# Shaping a nanobody against a DUF4397 protein

The target is a DUF4397 domain-containing protein from Flavobacteriaceae.

Target sequence: MKTKIMNKFINGFLIAASALALLSCDNNNIDPFGSAKLKVVNAAPNSGSQRFALANIPYISDLDFLDSSVSYLTVSSGNDLIAQYRDENDNDKYAEAKFNLDDDQNYTVYLTGESRDEAAVRLYQDNLSAPASGKAKIKFIHLSGGAPSSLTFSDDKGTVLTSNLERYNQSGYTEINAGSLTIQVNGAGQSQILATLESEEFTAGKIYTVYLIGSTSSTLSIHTITHN

Starting nanobody: QVQLVQSGGGLVQAGGSLRLSCAASVRDLKGNFSGWYRQAPGKQRELVADIFPDDKADYADSGKGRFTISRDNAKNTVYLQMNRLKPEDTAVYYCHAIPDKKGSPAAWGQGTQVTVSS

The site comprises target strand residues Arg51, Ile57 to Leu63 and Leu73, with loops that include Asp64, Asp67 and Glu88 to Asn91. Numbering is sequential along each chain, not by an antibody scheme.

Every structure here is predicted, and every binding outcome is inferred from those structures, not measured. Each mutant is built on, and compared with, the best design so far, called the working design. The starting nanobody has no reliable placement on the target.

## Mutant 1: I98F

Problem: Assume I98F is introduced in CDR3. Is binding predicted to drop?

Solution: No, it is predicted to rise. The nanobody now settles into a defined position, with Phe98 against target Pro58, Ile60 and Ser61. A broad aromatic ring probably covers this strand better than branched isoleucine. I98F is kept.

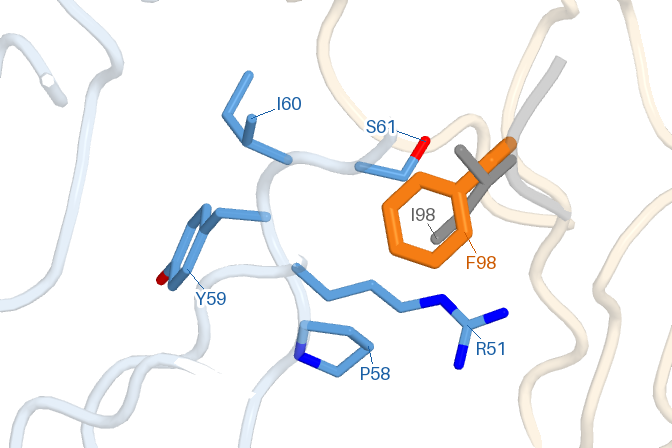
I98F beside target Arg51 and Pro58 to Ser61, with the old binder overlaid on the new pose, the old side chain gray, the new orange and target residues blue. Dashes in these pictures mark polar contacts in a single prediction; the text follows the consensus of the predictions, so the two can differ.

## Mutant 2: K56R

Problem: Does K56R, in CDR2, leave predicted binding intact?

Solution: Yes, and it improves it. Lys56 has no steady partner, whereas Arg56 hydrogen-bonds to the backbone of target Asn89. Arginine's longer reach and extra hydrogen-bond donors may help. K56R is kept.

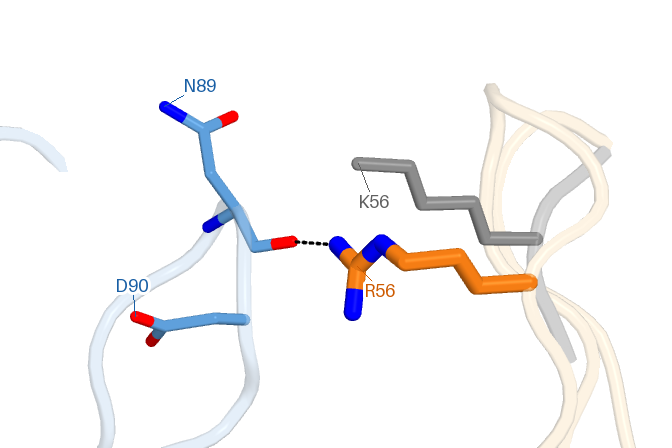
K56R beside target Asn89 and Asp90.

## Mutant 3: F98L

Problem: Would swapping the working design for its CDR3 mutant F98L improve predicted binding?

Solution: No, it is a large setback. Phe98 lies against target Pro58, Ile60 and Ser61, but with Leu98 the nanobody cannot be placed reliably. Hydrophobicity alone seems insufficient, and Phe98 stays.

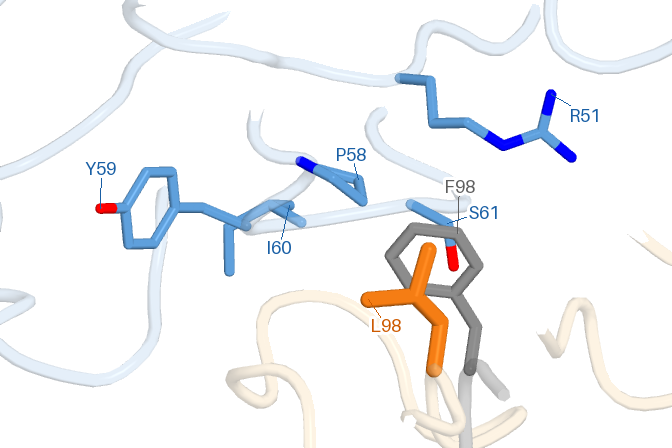
F98L beside target Arg51 and Pro58 to Ser61.

## Mutant 4: P53K

Problem: True or false: P53K, in CDR2, is predicted to cost some binding.

Solution: False; it gains predicted binding. Neither residue touches the target steadily, so the benefit is probably indirect. The nanobody shifts: its Lys102 gains a salt bridge to target Asp62, its Trp108 meets target Ile57, and its Phe52 leaves target Asp90. P53K is kept.

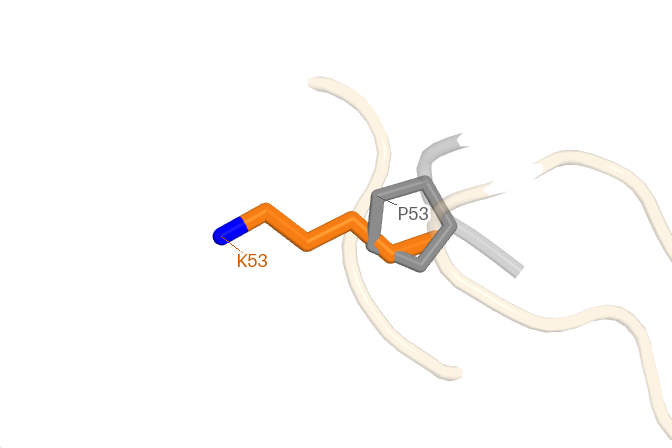
P53K, with no target residue close enough to draw.

## Mutant 5: F98L

Problem: With binder Lys53 in place, is the F98L mutant predicted to bind more strongly?

Solution: No, it is predicted to bind more weakly. Leu98 retains the ring's contacts with target Arg51, Pro58, Tyr59 and Ser61 but misses Ile60. The pose shifts, and despite new contacts elsewhere, the binder loses links including Tyr37 to target Asn56 and Lys102 to target Asp62. Phe98 stays.

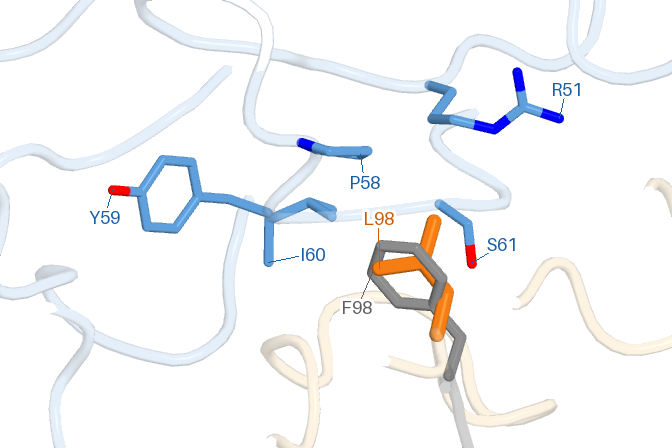
F98L beside target Arg51 and Pro58 to Ser61, with the old binder overlaid on the new pose.

## Mutant 6: F33L and K102R

Problem: Assume F33L in CDR1 and K102R in CDR3 are introduced. Is binding predicted to drop?

Solution: Yes, it is predicted to drop. In a shifted pose, Leu33 keeps target Arg51 but loses Pro58. Arg102 retains salt bridges to target Asp64 and Asp67, but not to Asp62. Either replacement could be responsible, and neither is kept.

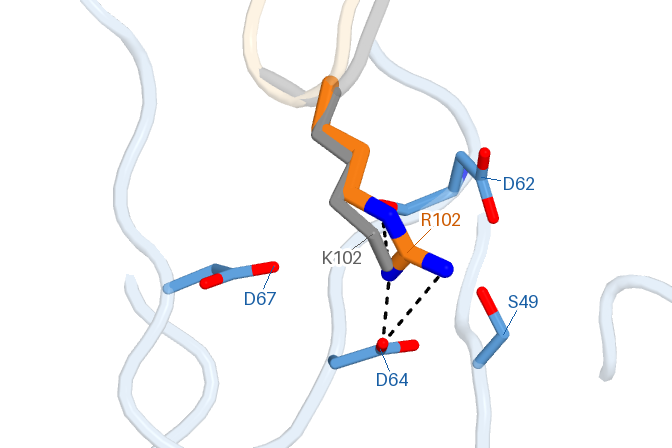
K102R beside target Asp62, Asp64 and Asp67.

## Mutant 7: S34G and G103H

Problem: Do S34G in CDR1 and G103H in CDR3 leave predicted binding intact?

Solution: No, they impair it severely. Binder position 34 has no steady contact either way. His103 trades glycine's backbone hydrogen bond with target Val70 for packing and a hydrogen bond with target Asp67. As the binder moves, Phe98 loses target Tyr59, and Lys102 loses its bridge to target Asp62. The replacements' effects cannot be separated, and both are dropped.

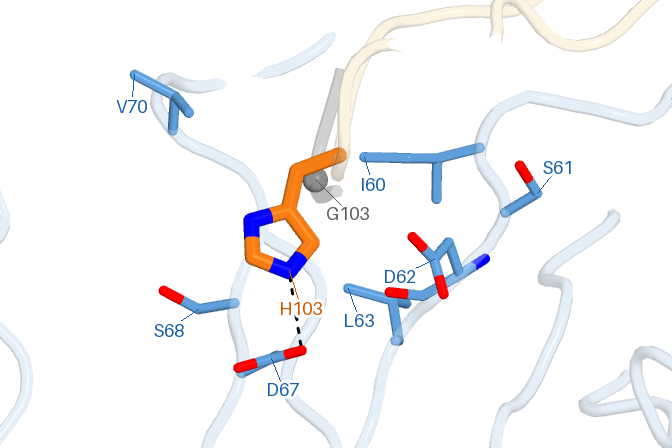
G103H beside target Ile60 to Leu63, Asp67 and Val70.

## Mutant 8: P105R

Problem: Would adopting P105R, in CDR3, improve predicted binding?

Solution: No, it is a setback. Arg105 rests on target Leu73 as proline does, and adds a hydrogen bond to the backbone of target Tyr72. The neighbouring binder backbone shifts from target Val70 to Ser61 and Asp62. These contacts do not explain the decline, though losing proline's rigidity might. Pro105 stays.

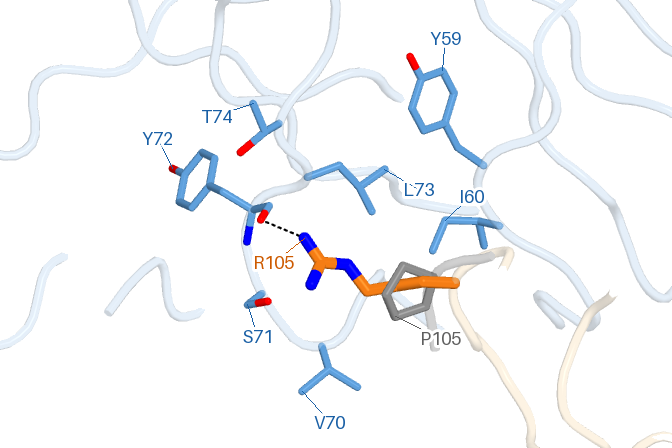
P105R beside target Tyr59, Ile60 and Val70 to Thr74.

## Mutant 9: F52L and G103K

Problem: Is the mutant with F52L in CDR2 and G103K in CDR3 predicted to bind more strongly?

Solution: Yes, its predicted binding is stronger. Leu52 touches target Asp90 and Asn91, where phenylalanine reaches only Asn91. Lys103 exchanges glycine's backbone bond to target Val70 for backbone bonds to target Ser61 and Asp62, and lies against target Leu63 and Asp67. Its positive charge plausibly suits this acidic patch.

In the shifted pose, binder Ser104 bonds to target Ser61 and binder Ala106 meets target Tyr59, although binder Lys102 loses its bridge to target Asp62. Both replacements are kept, and neither can be credited alone.

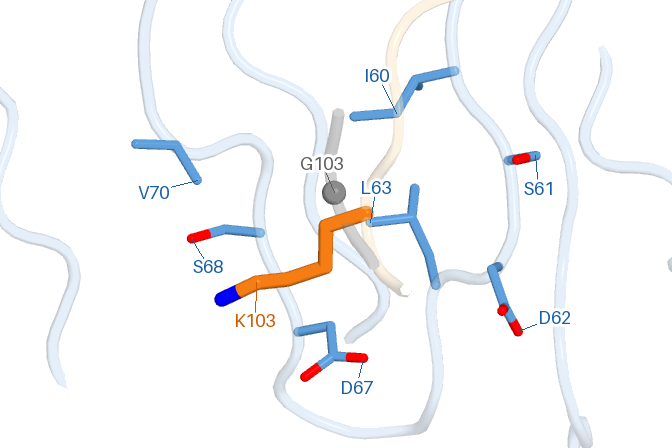
G103K beside target Ile60 to Leu63, Asp67 and Val70.

## Mutant 10: L52D

Problem: True or false: L52D, in CDR2, is predicted to cost some binding.

Solution: True, and the predicted loss is large. Asp52 gives up leucine's contacts with target Asp90 and Asn91, and binder Phe98 loses target Tyr59. A short, negative side chain probably fits this acidic loop poorly. Leu52 stays.

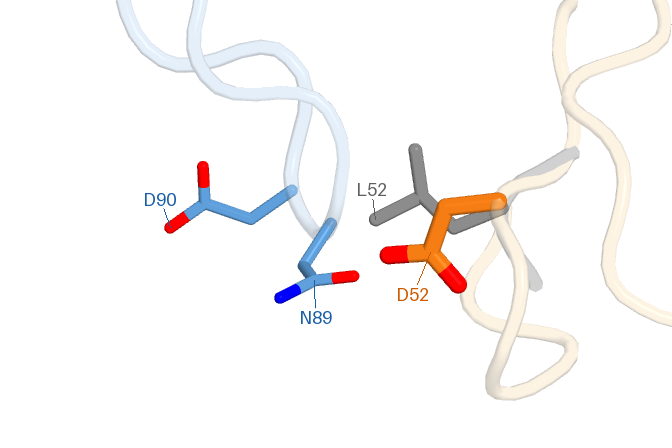
L52D beside target Asn89 and Asp90, with the old binder overlaid on the new pose.

## Mutant 11: L52D and K101R

Problem: Assume L52D is introduced with K101R in CDR3. Is binding predicted to drop?

Solution: Yes, it is predicted to drop sharply. Asp52 again loses target Asp90 and Asn91, while binder position 101 only grazes target Asp62 with either side chain. Given its effect alone, L52D is the likely cause. Neither replacement is kept.

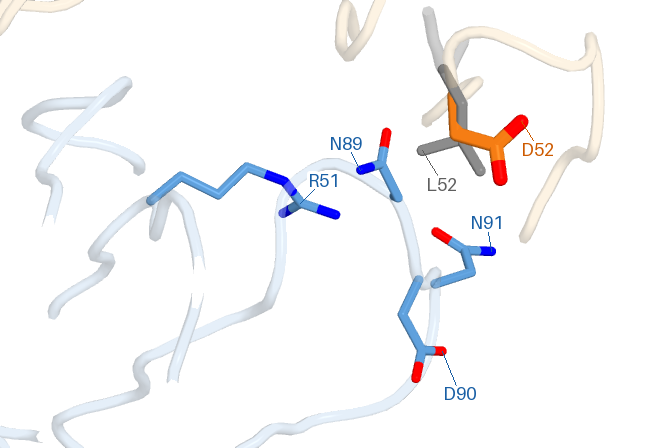
L52D beside target Arg51 and Asn89 to Asn91.

## Mutant 12: L52G

Problem: Does L52G leave predicted binding intact?

Solution: No, it impairs it greatly. Gly52 loses the same contacts with target Asp90 and Asn91 without adding charge. Lost packing may therefore explain both the glycine and aspartate results, with no need for repulsion. Leu52 stays.

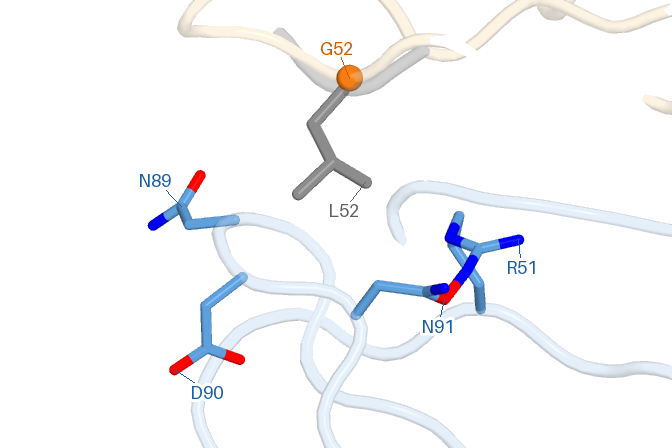
L52G beside target Arg51 and Asn89 to Asn91.

## Mutant 13: F98P

Problem: Would swapping the working design for the F98P mutant improve predicted binding?

Solution: No, it is a major setback. Phe98 spans target Arg51 and Pro58 to Ser61, whereas Pro98 leaves no dependable binding position. Proline removes the aromatic surface and may distort the CDR3 backbone. Phe98 stays.

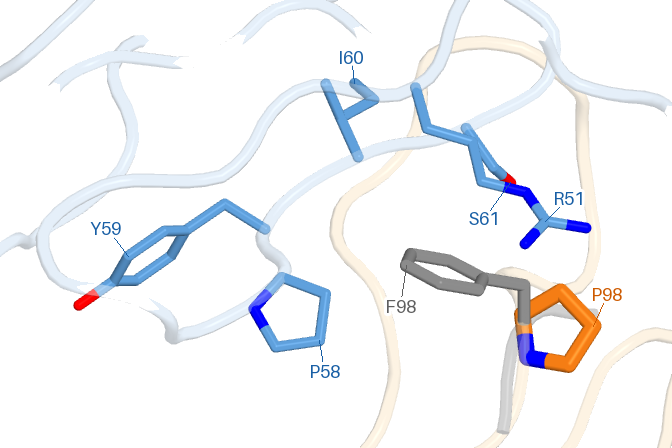
F98P beside target Arg51 and Pro58 to Ser61.

## Mutant 14: K53S

Problem: True or false: K53S, in CDR2, is predicted to cost some binding.

Solution: True, predicted binding falls. In the working design, Lys53 now rests against target Glu88, while Ser53 has no steady contact. Lysine's length, and perhaps its charge, seem to suit this loop. Lys53 stays.

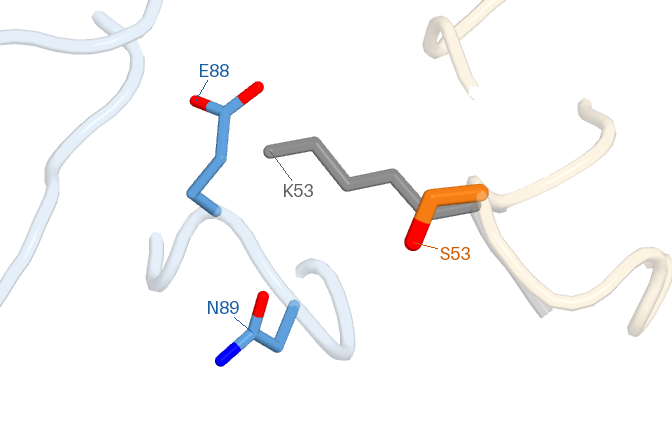
K53S beside target Glu88 and Asn89.

## Mutant 15: F98D

Problem: Is the F98D mutant predicted to bind more strongly?

Solution: No, it is predicted to bind far more weakly. Asp98 forms a salt bridge with target Arg51 and still touches Ser61, but loses target Pro58 to Ile60 and sits near the like charge of target Glu88. Binder Lys53 gains a bridge to that glutamate, while binder Tyr37, Leu52 and Lys103 lose contacts. The new charge pairs apparently cannot replace the ring's packing. Phe98 stays.

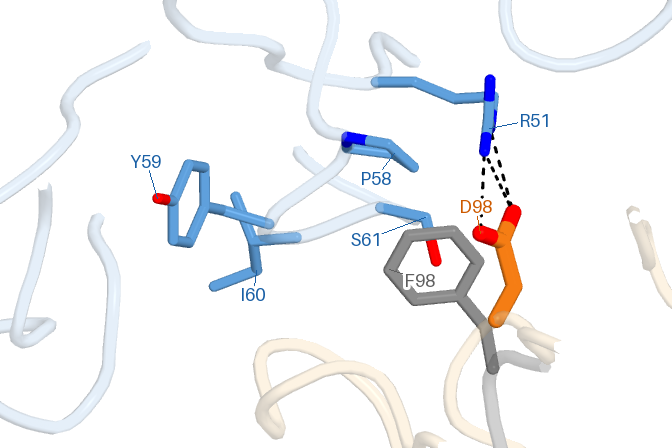
F98D beside target Arg51 and Pro58 to Ser61.

## The final design

The best design is mutant 9, carrying F52L, P53K, K56R, I98F and G103K. It is predicted to bind far better than the start, with moderate confidence in the modelled interface.

Final sequence: QVQLVQSGGGLVQAGGSLRLSCAASVRDLKGNFSGWYRQAPGKQRELVADILKDDRADYADSGKGRFTISRDNAKNTVYLQMNRLKPEDTAVYYCHAFPDKKKSPAAWGQGTQVTVSS

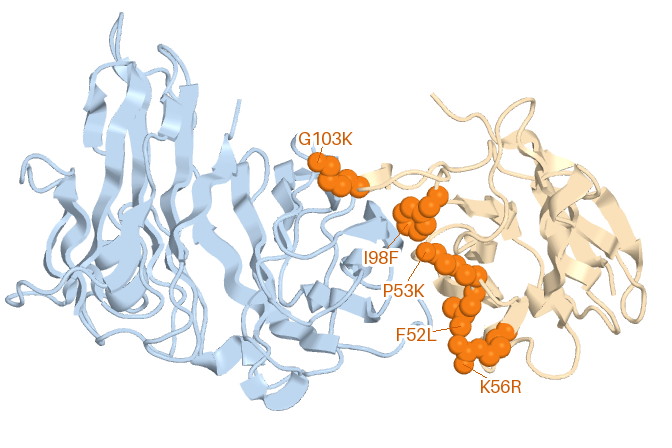
The final complex, with the target pale blue, the binder pale orange and side chains that differ from the start as orange spheres.

## What this target wants

The predictions favor an aromatic ring at binder position 98, covering target Arg51 and Pro58 to Ser61. Binder Tyr37, Arg45, His96 and Trp108 extend the packing around target Ile57 and Pro58, though no mutant tests them.

Facing the target's Glu88 to Asn91 loop, the predictions favor a bulky hydrophobic residue at binder position 52 and lysine at 53. Arginine is preferred at 56, although its hydrogen bond is not among the final contacts.

In CDR3, they favor Lys102 and Lys103 beside the target's aspartates, Pro105 against target Leu73, and backbone pairing with target Tyr59, Ser61 and Asp62. The evidence for these lysines comes only from paired replacements.

The predictions disfavor aliphatic residues, proline or aspartate at binder position 98, glycine or aspartate at 52, serine or proline at 53, and arginine at 105. An added hydrogen bond or salt bridge does not ensure better predicted binding, particularly when packing is lost.